Interviewer: The target is a DUF59 domain-containing protein from Acidimicrobiia.

Target sequence: MESGLSLALSAEHERAETADRRVGSVTGNVRTVLAIDVIDALRGVDDPEYPGVSVVDMGMIASAEVADRRATVELITTFSGCPAHDVITTDIVAAVGALDGIDHVEVRRSTERWDTARLSDHARAVMTREFTVSVALPGKPTECPRCGAAALVEQSPFGPARCRAVHRCGACGEVVEVLRS

Starting minibinder: PSEYERVYEELVRAVEKGDLKNSLIPYFEATRLALGSKEFAKKLFELFLKKVKPIFKDPEDQQNNINFFRFLIQ

Predicted structure:
Amino acid sequence: MESGLSLALSAEHERAETADRRVGSVTGNVRTVLAIDVIDALRGVDDPEYPGVSVVDMGMIASAEVADRRATVELITTFSGCPAHDVITTDIVAAVGALDGIDHVEVRRSTERWDTARLSDHARAVMTREFTVSVALPGKPTECPRCGAAALVEQSPFGPARCRAVHRCGACGEVVEVLRS
Amino acid sequence: PSEYERVYEELVRAVEKGDLKNSLIPYFEATRLALGSKEFAKKLFELFLKKVKPIFKDPEDQQNNINFFRFLIQ
Repeated sequence: MESGLSLALSAEHERAETADRRVGSVTGNVRTVLAIDVIDALRGVDDPEYPGVSVVDMGMIASAEVADRRATVELITTFSGCPAHDVITTDIVAAVGALDGIDHVEVRRSTERWDTARLSDHARAVMTREFTVSVALPGKPTECPRCGAAALVEQSPFGPARCRAVHRCGACGEVVEVLRS
Repeated sequence: PSEYERVYEELVRAVEKGDLKNSLIPYFEATRLALGSKEFAKKLFELFLKKVKPIFKDPEDQQNNINFFRFLIQ
């Protein structure tokens, strides 16, 4: 039912900022950095197209692994061949490389396709609120990011970036964007 | 200065420095603002045709941008 593993992971994550031996930061001796420590560092790396939305919230992290003092991060680029890939890679190397106990960071490009189902609830909320972008999910009506009505009518399947379509809301009349795979 | 003015000035600066070859993010930010202003969309379209279009290597991307502005300006 409820497991001690789930609670232990929560306690380990929560104690990361307190220099607890379980979270890989200890005075004097370097702990083994865990994959969750790498994921936590990646939460501080934003997608530069969406400030306030991390690469983790964007669903761009396929895996994060640590062997000895080497971290390997698999990165899924967004649908359009993401022009920000080099910036994100540099930021990942900087953030993960700052962890005590990491000597080398490798970022590899994943063969997995990105899609909108990978976005966290936080990412979707920020996109709606701050960027006026609704996220299209298969089998769900897409709501207007301005008024909430399920009345969007596609005007163009591709905007300036291929992943964002241009819609007009039939309820409020606003022109908005829809993010899709 | 207005958000339109600030975003446009940042984009012009990026164009002048040749920084758009490395990242189109300032341009995409401007295109989002163009959704809310036909006047800004016209101004941005002029800059796109002069300075930004050649940066898109795929002709389909160039055409998608032209179609976007035509829709906004009508």

Designer: Every structure and outcome here comes from computational prediction, and none is measured experimentally.

Interviewer: What does F28->K, in the binder's second helix, do?

Designer: It is predicted to destabilize the complex. F28 lies against the target's P160 and A161, whereas lysine forms a salt bridge with the target's E177, and the binder changes position. The new charge pair apparently cannot replace an aromatic ring on that nonpolar stretch of loop. The starting design remains the incumbent.

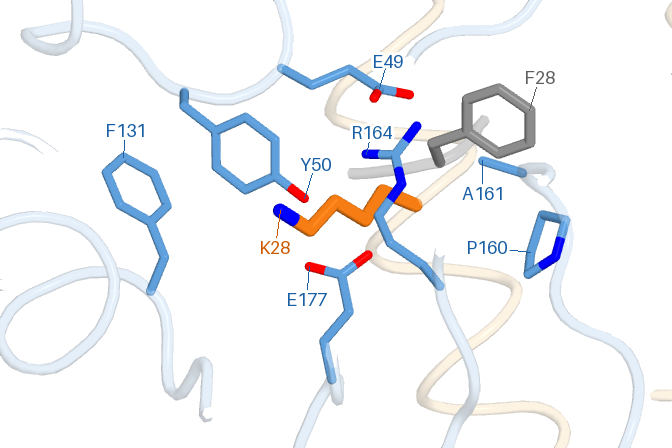
F28->K near the target's E49, P160, A161 and E177, with the old side chain gray, the new one orange and target residues blue. Dashes in these pictures mark polar contacts in a single prediction; the discussion ignores those that don't recur across predictions.

Interviewer: And R6->E, in the first helix?

Designer: This substitution is predicted to stabilize the complex, so the variant becomes the incumbent. Neither side chain keeps in touch with the target. Elsewhere, the binder's N22, I25 and F28 gain contacts with the target's V87, P51 and R164, respectively. The effect seems indirect, perhaps through the binder's overall charge.

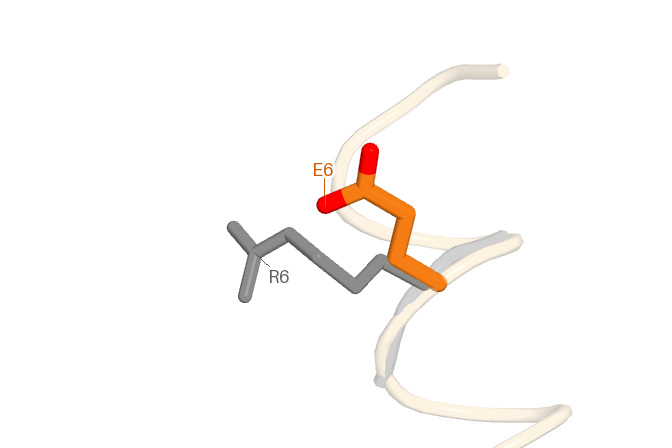
R6->E, with the old binder laid onto the new pose and no target residue close enough to draw.

Interviewer: What about A14->S, further along that helix?

Designer: The prediction is a strongly destabilized complex. Position 14 is away from the interface in both designs, yet the contacts of helix 2 rearrange, with I25 leaving the target's E49 and P51. Serine is more polar than alanine and less suited to a helix, so it may disturb the fold that supports the binding face.

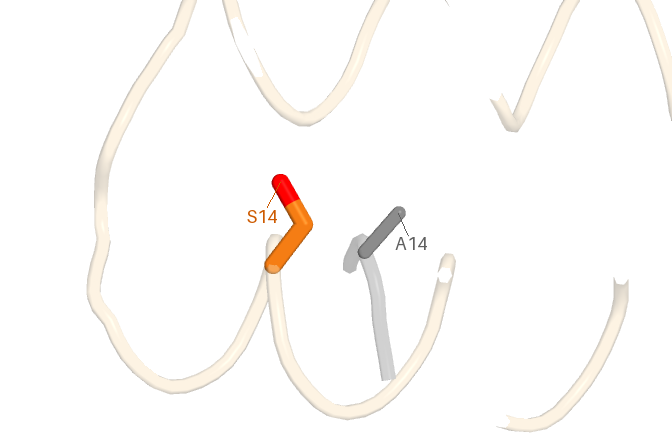
A14->S, with no target residue near enough to show.

Interviewer: How does K51->E fare in helix 3?

Designer: It is predicted to destabilize the complex, and the incumbent stays. Neither residue engages the target. The binder's L35 picks up the target's E177, but the contacts that arrived with R6->E disappear. The cause is unclear, though evidently adding negative charge does not help everywhere.

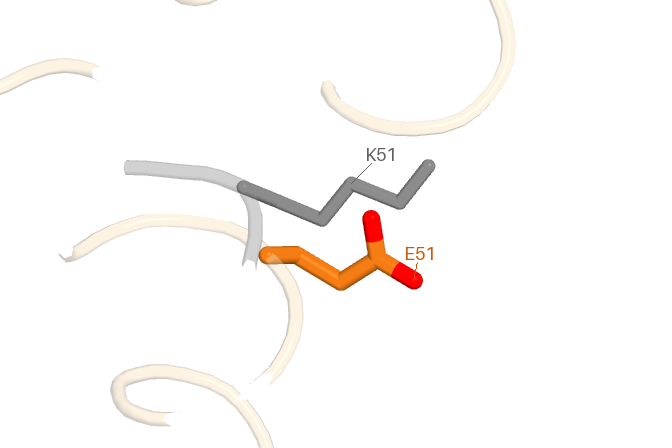
K51->E, with no target residue in drawing range.

Interviewer: What happens with D61->K, in helix 4?

Designer: A large destabilization of the complex is predicted. D61 rests against the target's R162 and forms a salt bridge with it. Lysine only grazes the target's C82, and the binder settles differently. A longer, positive side chain may fit poorly here, but this variant cannot separate charge from shape.

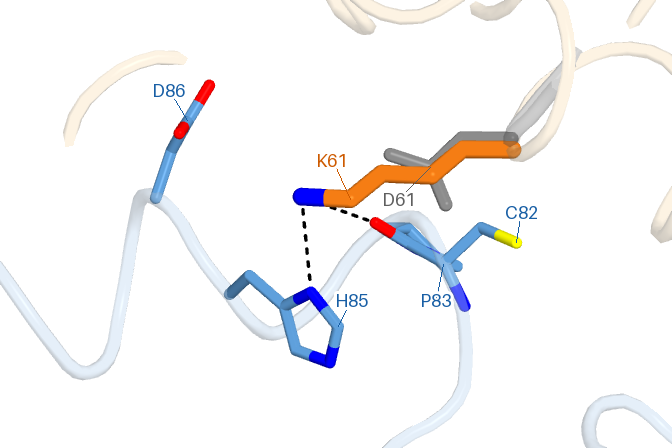
D61->K, with the old binder laid onto the new pose, beside the target's C82, P83, H85 and D86.

Interviewer: And N67->E, in the same helix?

Designer: That is predicted to destabilize the complex considerably. N67 sits against the target's F158, while glutamate finds no lasting partner and the binder moves. A neutral amide plausibly suits the neighboring aromatic ring better than a carboxylate, which prefers to stay in water.

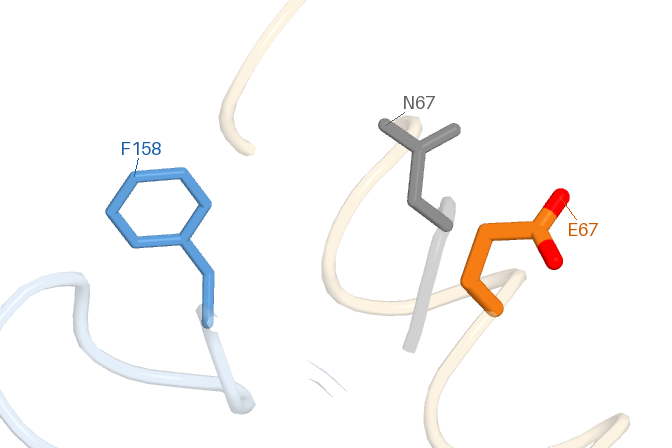
N67->E beside the target's F158.

Interviewer: What comes of R32->H, in helix 2?

Designer: The complex is predicted to be heavily destabilized. In the incumbent, R32 is close to the target's R164, so removing one of these like charges might look helpful. With histidine, however, the binder cannot be placed reliably. Arginine's reach may matter more than the repulsion, but there are no dependable new contacts to support that reading.

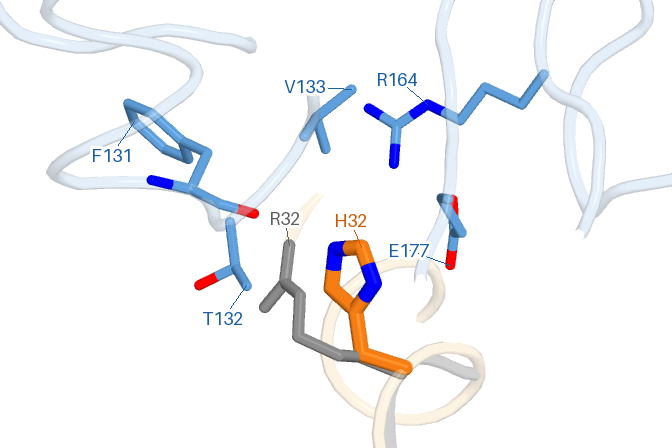
R32->H, laid onto the earlier design's pose, near the target's F131, R164 and E177.

Interviewer: What about L35->E, a turn further on?

Designer: It is predicted to destabilize the complex severely. L35 nestles against the target's V166, V175 and V176, a hydrophobic patch on its strands. With glutamate, no convincing bound arrangement emerges. Burying a charge among valines is probably costly, and the target's acidic E177 lies nearby too.

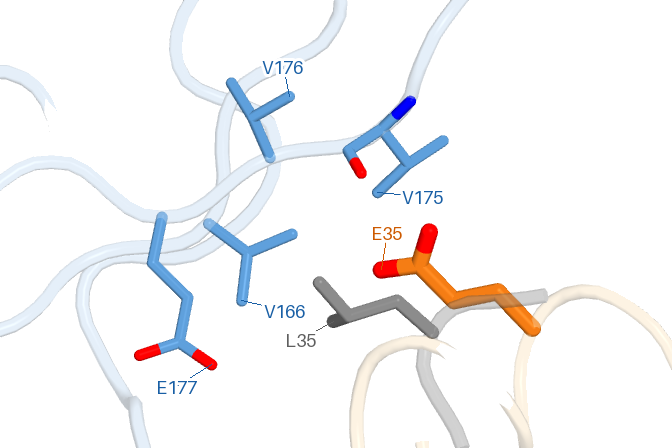
L35->E, laid onto the earlier design's pose, with the target's V166, V175, V176 and E177.

Interviewer: How does D58->K turn out, in the loop before helix 4?

Designer: The model predicts a greatly destabilized complex. D58 forms a salt bridge with the target's R162, and lysine puts a positive charge beside that same arginine. The binder is displaced, and its L35 loses the target's V176. Turning attraction into repulsion is the likely cause.

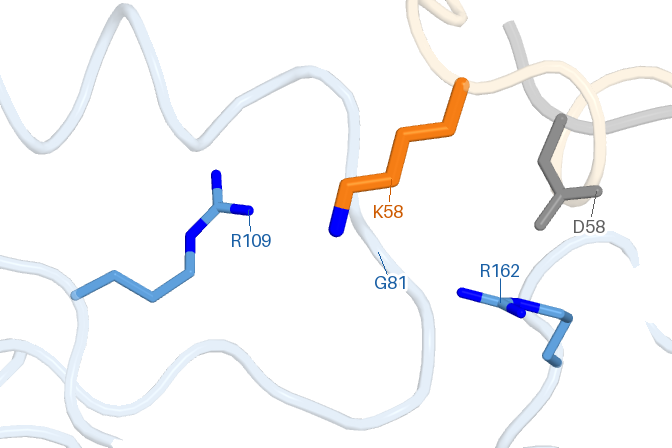
D58->K with the target's G81, R109 and R162.

Interviewer: And Y27->E, back in helix 2?

Designer: This is predicted to destabilize the complex sharply. Y27 only brushes the target's P160, yet the glutamate variant has no trustworthy placement on the target. So light a contact hardly explains the loss. The ring may instead help hold the binder's own helices together.

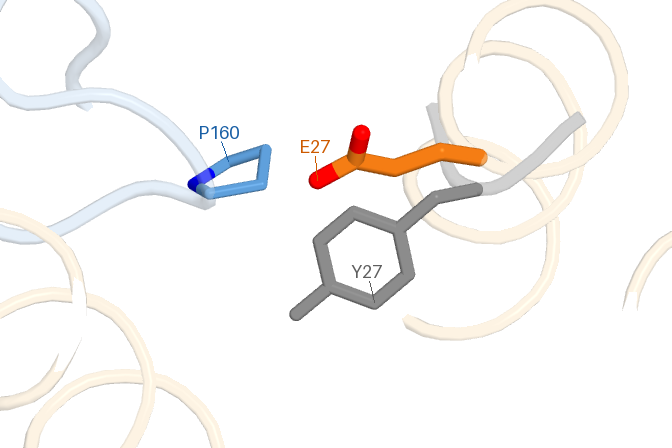
Y27->E, laid onto the earlier design's pose, beside the target's P160.

Interviewer: What does D61->E do?

Designer: It is predicted to destabilize the complex by a wide margin. Glutamate keeps the salt bridge to the target's R162 but loses aspartate's snug fit against it. The binder repositions, giving up the contacts gained with R6->E. Since lysine also fares badly here, length may matter in this arrangement, and charge alone is not enough.

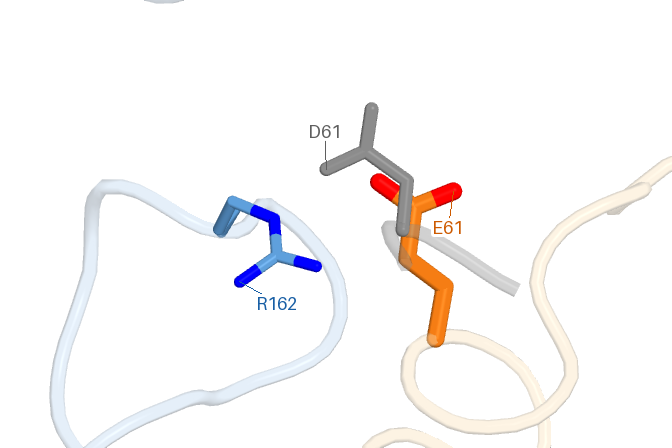
D61->E beside the target's R162.

Interviewer: What about R70->E, in helix 4?

Designer: The variant is predicted to stabilize the complex and takes over as the incumbent, keeping R6->E. Position 70 has no persistent target partner before or after. In helix 2, however, the binder's L20 and K21 now meet the target's V87, and K21 forms a salt bridge with the target's D91. Meanwhile N22 leaves V87, and I25 leaves E49 and P51. That exchange may account for the gain, though its link to position 70 is unexplained.

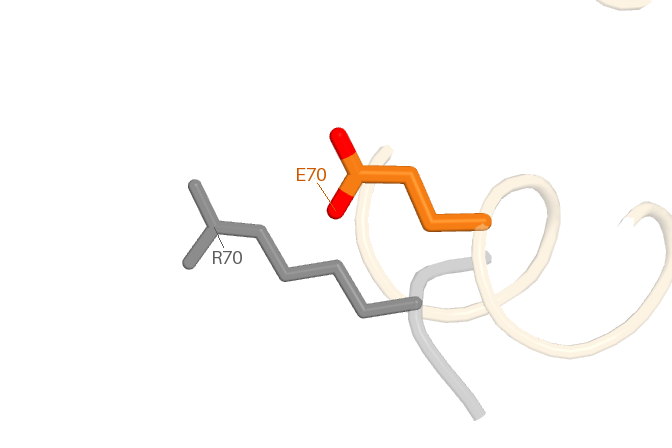
R70->E, with no target residue close enough to appear.

Interviewer: And P26->A, within helix 2?

Designer: A more stable complex is predicted, so this substitution joins the other two in a new incumbent. Neither proline nor alanine holds a target contact, but the binder's neighboring L24 gains the target's P48, and I25 regains P51. Proline cannot donate a backbone hydrogen bond, so alanine may allow a more regular helix that presents those neighbors better.

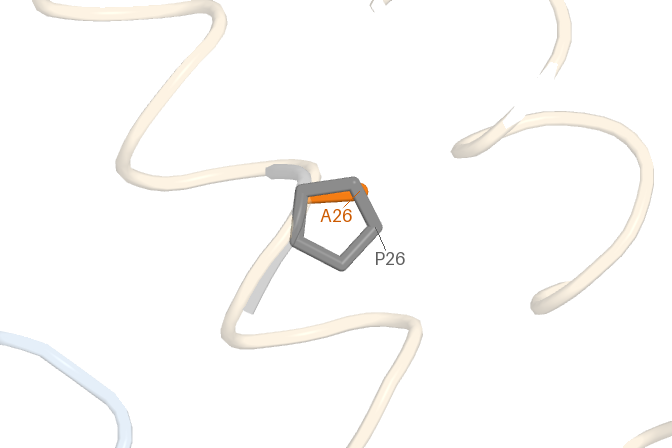
P26->A, with no target residue near enough to draw.

Interviewer: How about L20->V, near the start of that helix?

Designer: Predicted stability is essentially unchanged, and the incumbent stays. Leucine leans on the target's V87, which the shorter valine scarcely reaches. The binder's L24 also loses the target's A84, and R32 loses a hydrogen bond to the backbone of the target's E49. These contacts seem individually modest or easily compensated.

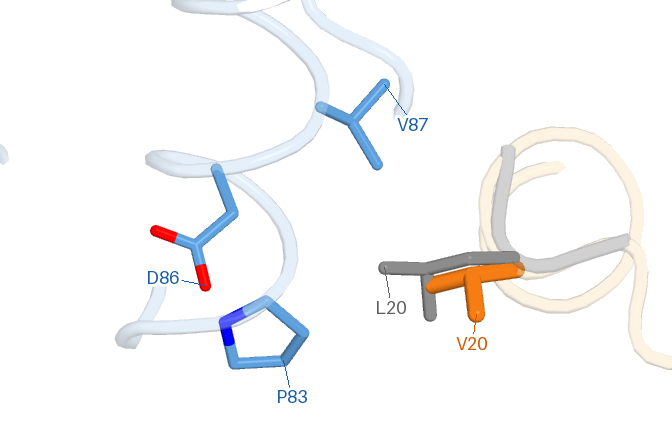
L20->V with the target's P83, D86 and V87.

Interviewer: What does D61->E do in the current incumbent?

Designer: Here it is predicted to neither stabilize nor destabilize the complex appreciably. Aspartate's salt bridge to the target's R162 gives way to glutamate touching the target's G81 and hydrogen bonding to the backbone of C82. The binder's E60 also lets go of R162. With R70->E and P26->A present, the longer side chain finds other partners, which may offset those losses. The same substitution can therefore be costly in one background and neutral in another.

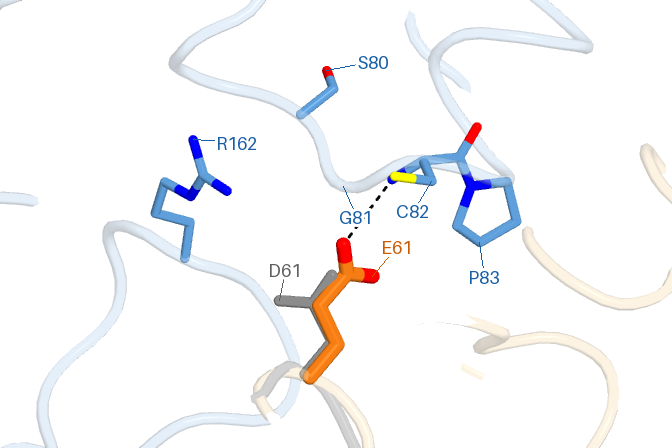
D61->E with the target's S80, G81, C82, P83 and R162.

Interviewer: And I55->M, in helix 3?

Designer: The predicted complex is about as stable as before, so the incumbent is retained. Isoleucine rests on the target's P83, while methionine makes only glancing contact. Both are hydrophobic, and a close fit here does not appear essential.

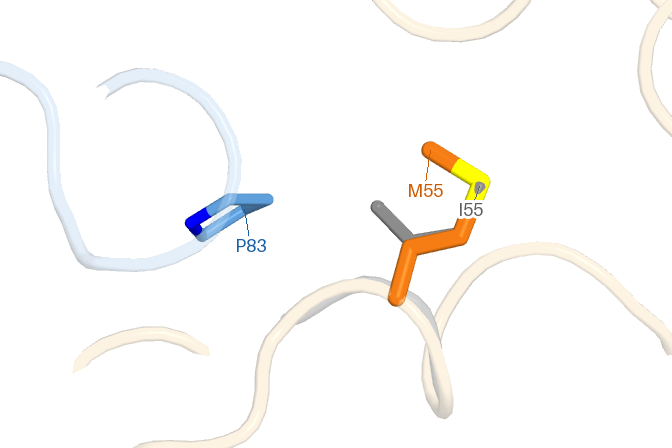
I55->M beside the target's P83.

Interviewer: Which design is best overall?

Designer: The one carrying R6->E, R70->E and P26->A. It is predicted to form a far more stable complex than the starting design, with a confidently modelled interface.

Its sequence is: PSEYEEVYEELVRAVEKGDLKNSLIAYFEATRLALGSKEFAKKLFELFLKKVKPIFKDPEDQQNNINFFEFLIQ

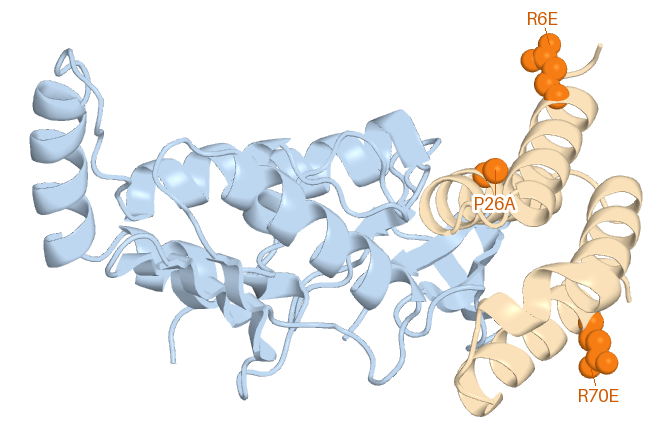
The whole final complex, with the target pale blue, the binder pale orange and side chains that differ from the start as orange spheres.

Interviewer: What does this target want from a binder?

Designer: The predictions favor nonpolar cover for the target's F158 to P160 loop and the strands beside it. The binder's F28 and F68 lie on P160, L35 covers the valine patch, F71 meets Q155, S156 and V166, and the neutral N64 and N67 sit against F158. The binder's T31 and N65 add hydrogen bonds to R164 and the P160 backbone. Introducing charge at binder positions 28, 35 or 67 is disfavored.

The target's R162 favors acidic partners, supplied by D58, E60 and D61. Lysine at 58 or 61 is best avoided, while tolerance of glutamate at 61 depends on the background. The binder's R32, which reaches the target's F131 and the E49 backbone, is worth keeping despite the nearby R164.

Hydrophobic L20, L24, I25, I55 and F56 on the binder cover the target's P48, P51, P83, A84 and V87, with some latitude at 20 and 55, while K21 pairs with the target's D91.

The predictions also depend on residues with little or no target contact. They favor keeping the binder's A14, Y27 and K51, placing glutamate at 6 and 70, and replacing the proline at 26 with alanine. All three retained substitutions lie outside the interface and seem to act by changing how the rest of the binder meets the target.